Editing a minibinder against a MarR-type protein

The target is an HTH marR-type domain-containing protein from Rhodobacterales.

Target sequence: MSDRQLKLDDQLCFALYAATNAITRAYKPRLELIGLTYPQYLVMMTLWQHGALNIRQIGKRLKLPANGITPMLDRLEEAGFITRMRDRRDRRIVNIELTPRGAELEQQAANIQLAVVCETQMQEGALNSLRSELQALTEKLETEGETTD

Starting binder sequence: EPGLHRAPGFSRRQARRAIEGMMKLLKRYARKKGLSPDSPAYRRFLRRGRRRVRRMTAAQYARLGRALVKALLQ

In silico complex, binder last:
């Protein structure tokens, strides 16, 4: 019978935890220079990519509940990077839009992303493969979490 | 010849953007150290910095970036 001792170095869950923390630490001081936290950077990225979105759409893309996003939006609006506007056709919907300052921030963020890529010292193909495998894992776990019972 | 354009994970366009990103950090650093943008010392600092950054490996670029960011946050 094989030994089934749990070893930390064998655990995918720990590898993901450690990698996430390491990447976040690499981003943190650079993002601080442009007035963003890492979660706020992800919110801004949805807006740079898609333009105006409502809170539900941001949450769906980031896989976060709305109550986790609202405090980040408050901070981003206070910093002058976004504005909130009620939808013209349905005033119950609040659309989030970039300000000119928020839109201009994208170039600085792109330079930060490139600097962090440089810190990994990984080849582009290896980074792309890793991202694709992580995306596939996420999709499987989200699909398998849905049951007919 | 070493350089960011030959580094893993970098195209020539990405290398040029990375150089300009580092130059922005160097400009902020020079200003934090009291150099006027109109001064010869400022221009010399940036000229020397650009030549050095163009020749950096990815590892050297990462190390300089971390050092400059740390200095700017103090």
């Amino acid at each position: 019978m094989s030994d089934r001792q749990l070893k930390l170095d064998d655990q995918l869950c720990f590898a993901l935890y450690a990698a996430t923390n390491a990447i976040t630490r690499a981003y943190k001081p650079r993002l601080e220079l442009i007035g963003l936290t890492y979660p706020q950077y992800l919110v801004m990225m949805t807006l740079w990519q898609h333009g105006a979105l409502n809170i539900r759409q941001i949450g769906k893309r980031l896989k976060l509940p709305a109550n986790g996003i609202t405090p980040m939006l408050d901070r981003l609006e206070e910093a002058g990077f976004i504005t909130r506007m009620r939808d013209r056709r349905d005033r119950r919907i609040v659309n989030i839009e970039l300000t000119p300052r928020g839109a201009e921030l994208e170039q600085q963020a792109a330079n930060i992303q490139l600097a962090v890529v440089c810190e990994t010292q990984m080849q582009e193909g290896a980074l792309n493969s890793l991202r694709s495998e992580l995306q596939a894992l996420t999709e499987k776990l989200e699909t398998e979490g849905e049951t007919t019972d | 010849e070493p350089g960011l354009h030959r580094a893993p994970g970098f195209s020539r366009r990405q290398a040029r953007r990375a150089i300009e990103g580092m130059m922005k950090l160097l400009k902020r650093y020079a200003r934090k150290k009291g150099l006027s943008p109109d001064s010869p010392a400022y221009r010399r600092f940036l000229r020397r910095g650009r030549r050095r950054v163009r020749r950096m490996t990815a590892a050297q670029y990462a190390r300089l970036g971390r050092a400059l960011v740390k200095a700017l946050l103090q």

All structures and binding outcomes described here are computed predictions, and none is an experimental measurement.

Step 1. P8L, in the binder's first helix, gives a better predicted binder than the starting design and becomes the baseline. Proline rests against target Gln123, whereas leucine reaches Cys118 and Gln121 and forms a backbone-to-backbone hydrogen bond with Glu124. The longer nonpolar side chain and the removal of proline's backbone constraint may both help.

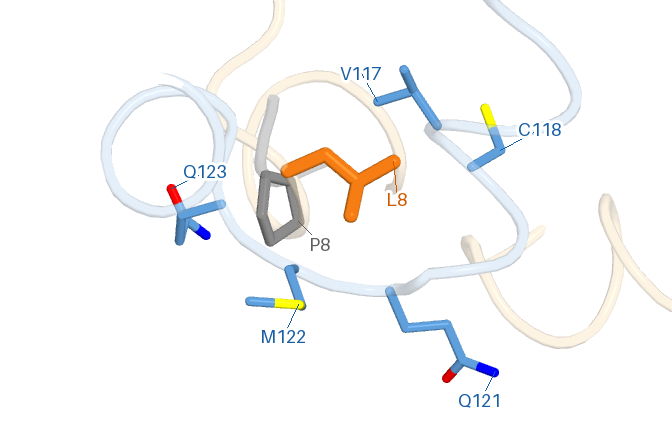
P8L, with the old side chain in gray, the new in orange, and target residues including Cys118, Gln121 and Gln123 in blue. Dashes in these pictures mark polar contacts in a single prediction; a bond that most other predictions lack is treated as absent in the text.

Step 2. F10Y is predicted to destabilize the complex and is dropped. From a binder loop, phenylalanine covers target Leu114, Val117 and Cys118. Tyrosine hydrogen-bonds to the Val117 backbone and meets Glu124 but leaves Leu114, while binder Leu8 loses target Cys118. The polar bond apparently fails to repay the lost nonpolar contact.

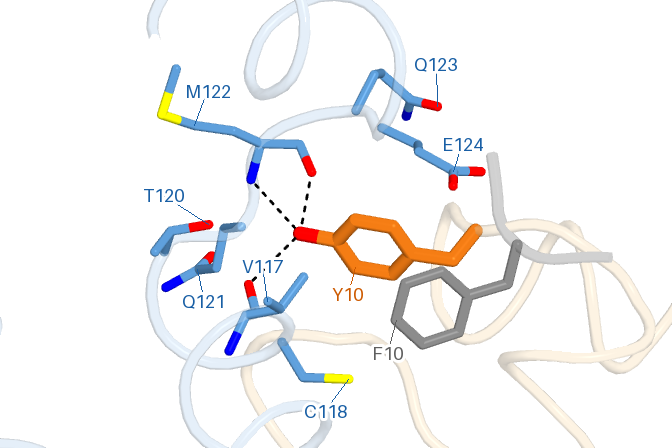
F10Y beside target Val117, Cys118 and Glu124.

Step 3. A59M makes a far poorer predicted binder, so the baseline stands. This alanine in the binder's fourth helix only grazes target Gln121, and the variant cannot be placed reliably. So slight a contact does not explain the loss.

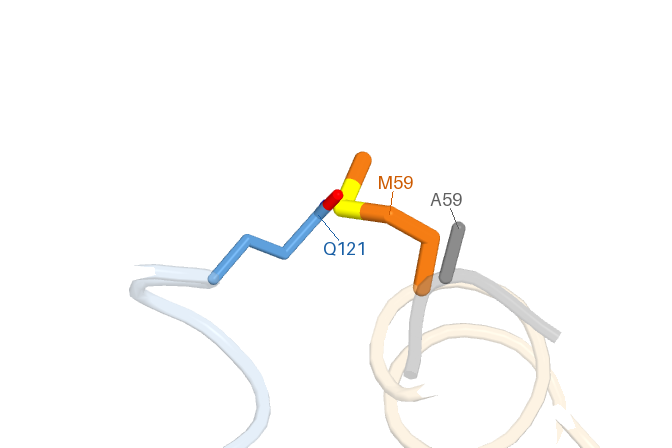
A59M near target Gln121, overlaid on the baseline pose.

Step 4. F10R/R28S/R66H/L73P is predicted to destabilize the complex greatly and is discarded. In the baseline, binder Phe10 lies on the target's Leu114 patch, Arg28 on Leu33, Arg66 on Glu119, and Leu73 on Pro29, Glu32 and Leu33. The variant's binding mode is uncertain. A charge on a nonpolar patch and a proline in a helix are both plausible causes.

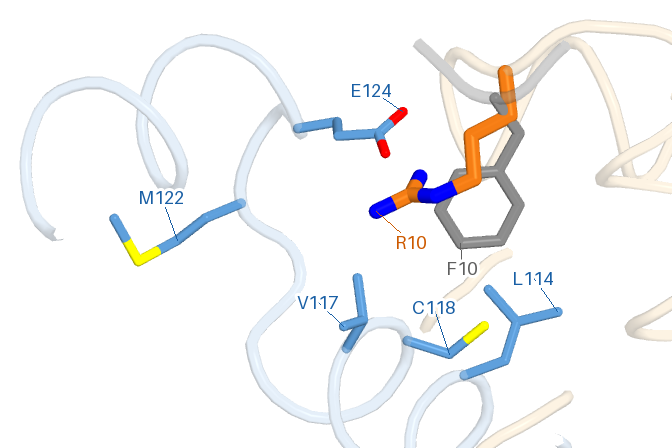
F10R overlaid on the baseline pose, with target Leu114, Val117 and Cys118.

Step 5. L8F/R31E/R48E/L73Q yields a poorer predicted binder and is not kept. Binder Arg31 and Arg48 have no lasting target contact, but the two leucines sit against target Cys118 and Leu33, respectively. Without a dependable model of the variant, altered packing cannot be separated from the charge reversals.

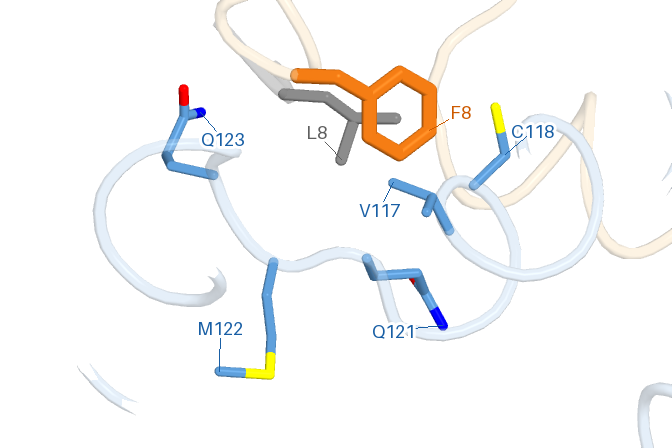
L8F near target Cys118, Gln121 and Gln123.

Step 6. With L8W/F10Y the design is a poorer predicted binder, and the baseline is retained. Tryptophan keeps target Cys118 but gives up Gln121 and the backbone bond to Glu124. Tyrosine touches Val117 and Glu124 while leaving Leu114 and Cys118. The enlarged pair may fit this surface less well.

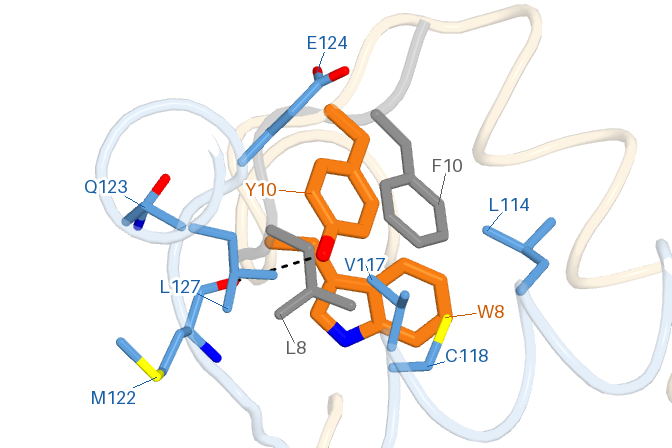
L8W/F10Y among target Leu114, Val117, Cys118 and Glu124.

Step 7. L8V/G65H/R66N/L73W is predicted to destabilize the complex and is set aside. Valine preserves the backbone bond to target Glu124 but loses Cys118 and Gln121. Asparagine gives up target Glu119, and tryptophan gives up Pro29. These losses seem to outweigh the gains: histidine hydrogen-bonds to target Arg30 and meets Ala115, and binder Ala58 and Ala62 settle against target Cys118.

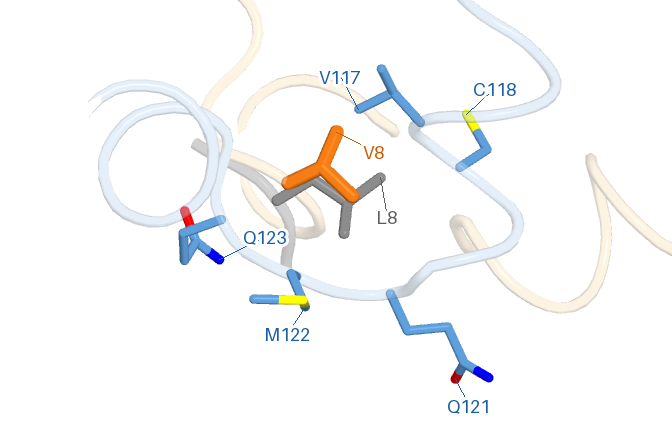
L8V beside target Cys118 and Gln121.

Step 8. R6K leaves predicted binding essentially unchanged and is not adopted. In the binder's first helix, arginine and lysine alike only brush target Gln123. A swap that conserves charge at so marginal a contact probably changes little.

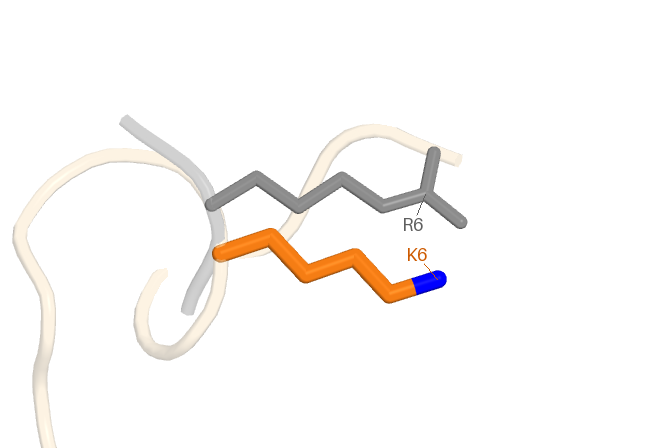
R6K, with no target residue near enough to draw.

Step 9. R17Q/A58P is predicted to stabilize the complex, and both edits join the baseline. In the binder's second helix, arginine scarcely meets target Asn111 and Leu114, whereas glutamine hydrogen-bonds to the former and rests on the latter. Binder Pro58 only skims target Cys118 and Gln121, and binder Arg28 loses its packing against target Leu33. The neutral amide seems to suit this mixed surface, although proline may contribute by stiffening the backbone.

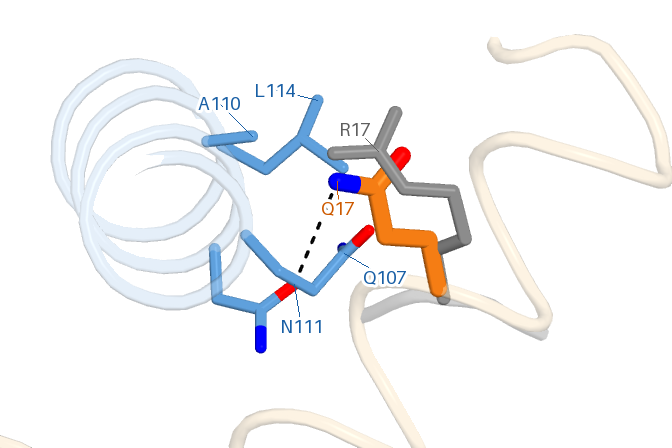
R17Q facing target Asn111 and Leu114.

Step 10. L73N produces a much poorer predicted binder and is not carried forward here. Leucine, near the binder's C-terminus, lies against target Pro29, Glu32 and Leu33, and the asparagine variant has no trustworthy placement. This particular baseline may depend on that packing.

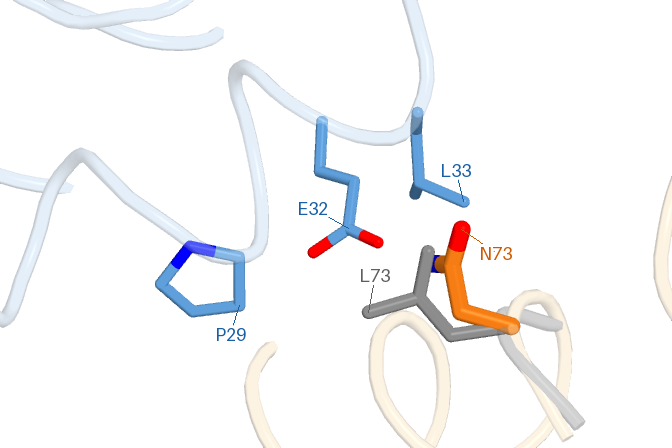
L73N overlaid on the baseline pose, near target Pro29, Glu32 and Leu33.

Step 11. L25P is predicted to destabilize the complex, so leucine stays. Its faint contact with target Leu33 disappears, although binder Arg66 gains a salt bridge to target Glu119. Proline lacks the backbone NH used in helical hydrogen bonding and probably disturbs the binder's second helix.

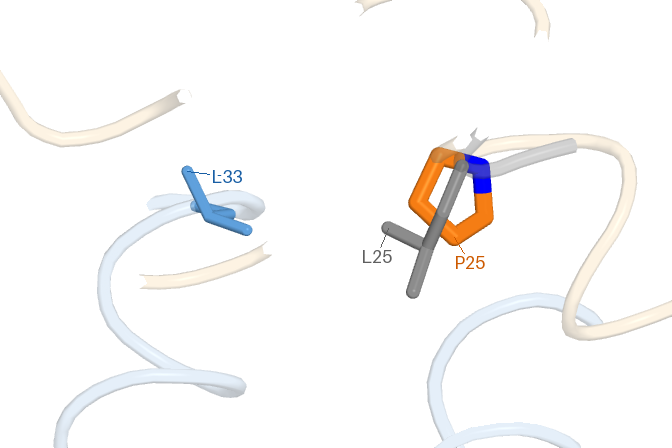
L25P near target Leu33.

Step 12. L8V/Q14F/L25Y/V69Y gives a far poorer predicted binder, and none of the edits is kept. They shorten binder Leu8, remove the Gln14 side chain that hydrogen-bonds to target Glu124, and put large rings at two positions near target Leu33. No reliable arrangement emerges, and any of these changes could contribute.

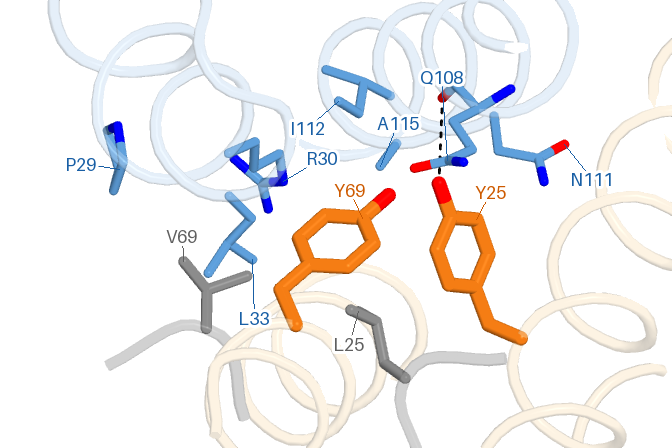
L25Y/V69Y near target Pro29, Arg30 and Leu33.

Step 13. F10L makes a better predicted binder and enters the baseline. Leucine keeps target Leu114 and trades Val117 and Cys118 for Glu124. Elsewhere, binder Pro58 closes against target Gln121, and binder Arg66 forms a salt bridge with target Glu119. Given the loss with tyrosine, a smaller nonpolar side chain here may let the binder seat more closely.

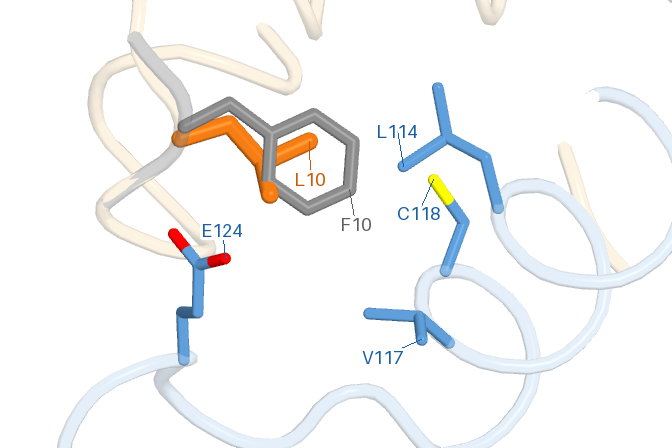
F10L among target Leu114, Val117, Cys118 and Glu124.

Step 14. A59S/V69Y is predicted to destabilize the complex severely, and the baseline holds. Binder Ala59 hardly meets target Gln121, while Val69 nestles among target Pro29, Arg30 and Leu33. The variant's position is unresolved. Crowding by tyrosine would agree with step 12, but step 3 shows that position 59 can matter too.

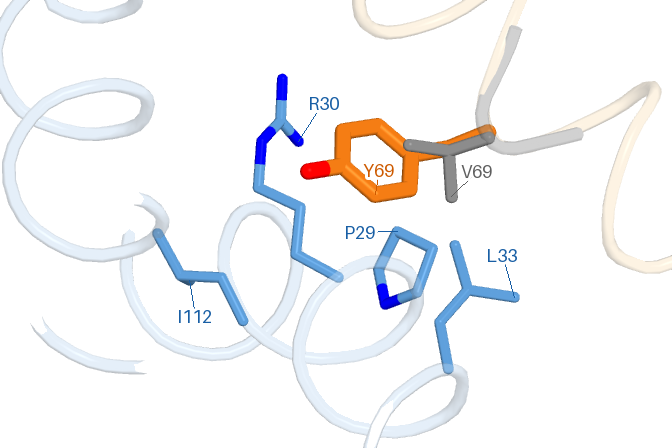
V69Y beside target Pro29, Arg30 and Leu33.

Step 15. A18M/K24E/G65N/L73N is predicted to stabilize the complex and becomes the baseline. Methionine extends alanine's contact with target Leu114 to Cys118, and glutamate drops lysine's faint touch on Asn111. Binder Asn65 hydrogen-bonds to target Arg30, which glycine only grazes. Binder Asn73 keeps target Leu33, leaves Glu32 and hydrogen-bonds to the Pro29 backbone. Binder Pro58 exchanges packing for a backbone hydrogen bond to target Gln121, while binder Leu8 and Tyr61 lose target Met122 and Ala115, respectively. The added contacts may support an asparagine that is costly alone in step 10, but no single edit can take the credit.

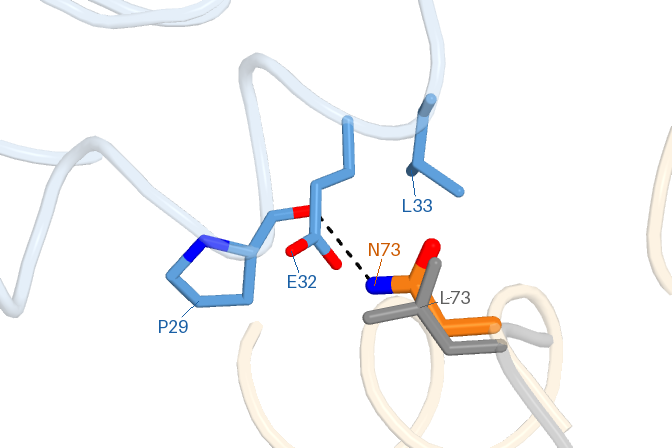
L73N beside target Pro29, Glu32 and Leu33.

Step 16. M18V/R52A/A59K/N65D results in a much poorer predicted binder and is discarded. Valine still meets target Leu114 and Cys118, and aspartate turns the hydrogen bond with Arg30 into a salt bridge. Binder position 52 has no steady contact either way, and 59 remains marginal. However, binder Pro58 loses its bond to target Gln121, and binder Arg66 its packing against target Glu119. These indirect losses may explain part of the decline.

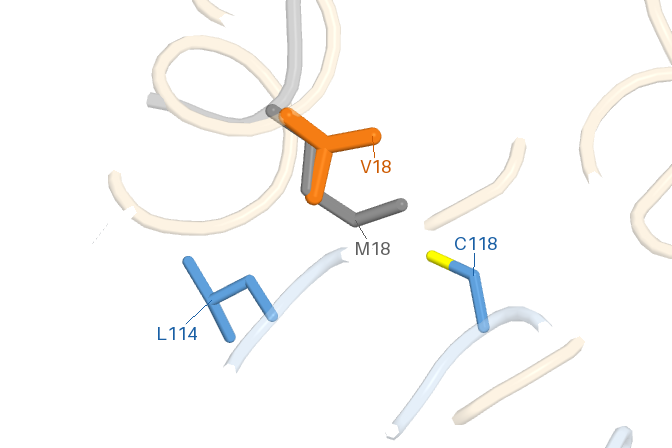
M18V against target Leu114 and Cys118.

Step 17. A59K/N73R is neither a better nor a poorer predicted binder, and the baseline stays. Lysine, like alanine, only brushes target Gln121. Arginine lies against target Pro29 and forms a salt bridge with Glu32, replacing asparagine's hydrogen bond and its contact with Leu33. The exchange appears roughly even.

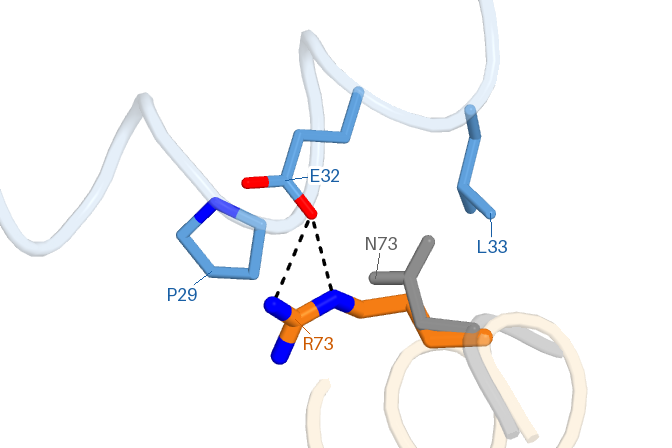
N73R near target Pro29, Glu32 and Leu33.

The best design is that of step 15, a far better predicted binder than the start, with a confidently modelled interface. It carries P8L/F10L/R17Q/A18M/K24E/A58P/G65N/L73N.

Final binder sequence: EPGLHRALGLSRRQARQMIEGMMELLKRYARKKGLSPDSPAYRRFLRRGRRRVRRMTPAQYARLNRALVKALNQ

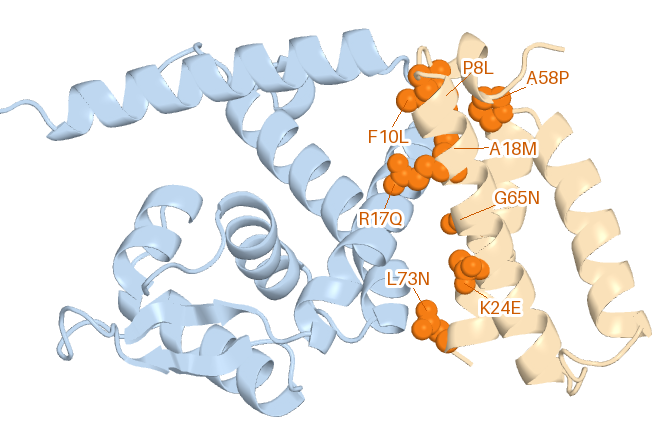
The final complex, with the target in pale blue, the binder in pale orange, and side chains changed from the start as orange spheres.

The predictions favor a binder that covers target Leu114 and Cys118 with largely nonpolar side chains, here Leu8, Met18 and Tyr61. Leucine at binder positions 8 and 10 has the clearest support, since each helps as a single edit. Polar contacts surround this patch: binder Gln14 and Gln17 bond to target Glu124 and Asn111, binder Arg66 pairs with target Glu119, and the binder backbone at positions 7 to 9 and 58 bonds to the target stretch from Gln121 to Glu124.

Around target Pro29, Arg30 and Leu33, the favored binder offers a compact Val69, a nonpolar Leu72, and hydrogen bonds from Arg28, Asn65 and Asn73. Position 73 accepts a polar side chain only alongside the other edits of step 15. The predictions disfavor tyrosine at binder position 10, proline at 25 and methionine at 59, and, on the evidence of combined edits only, aromatic rings at 8 and 69.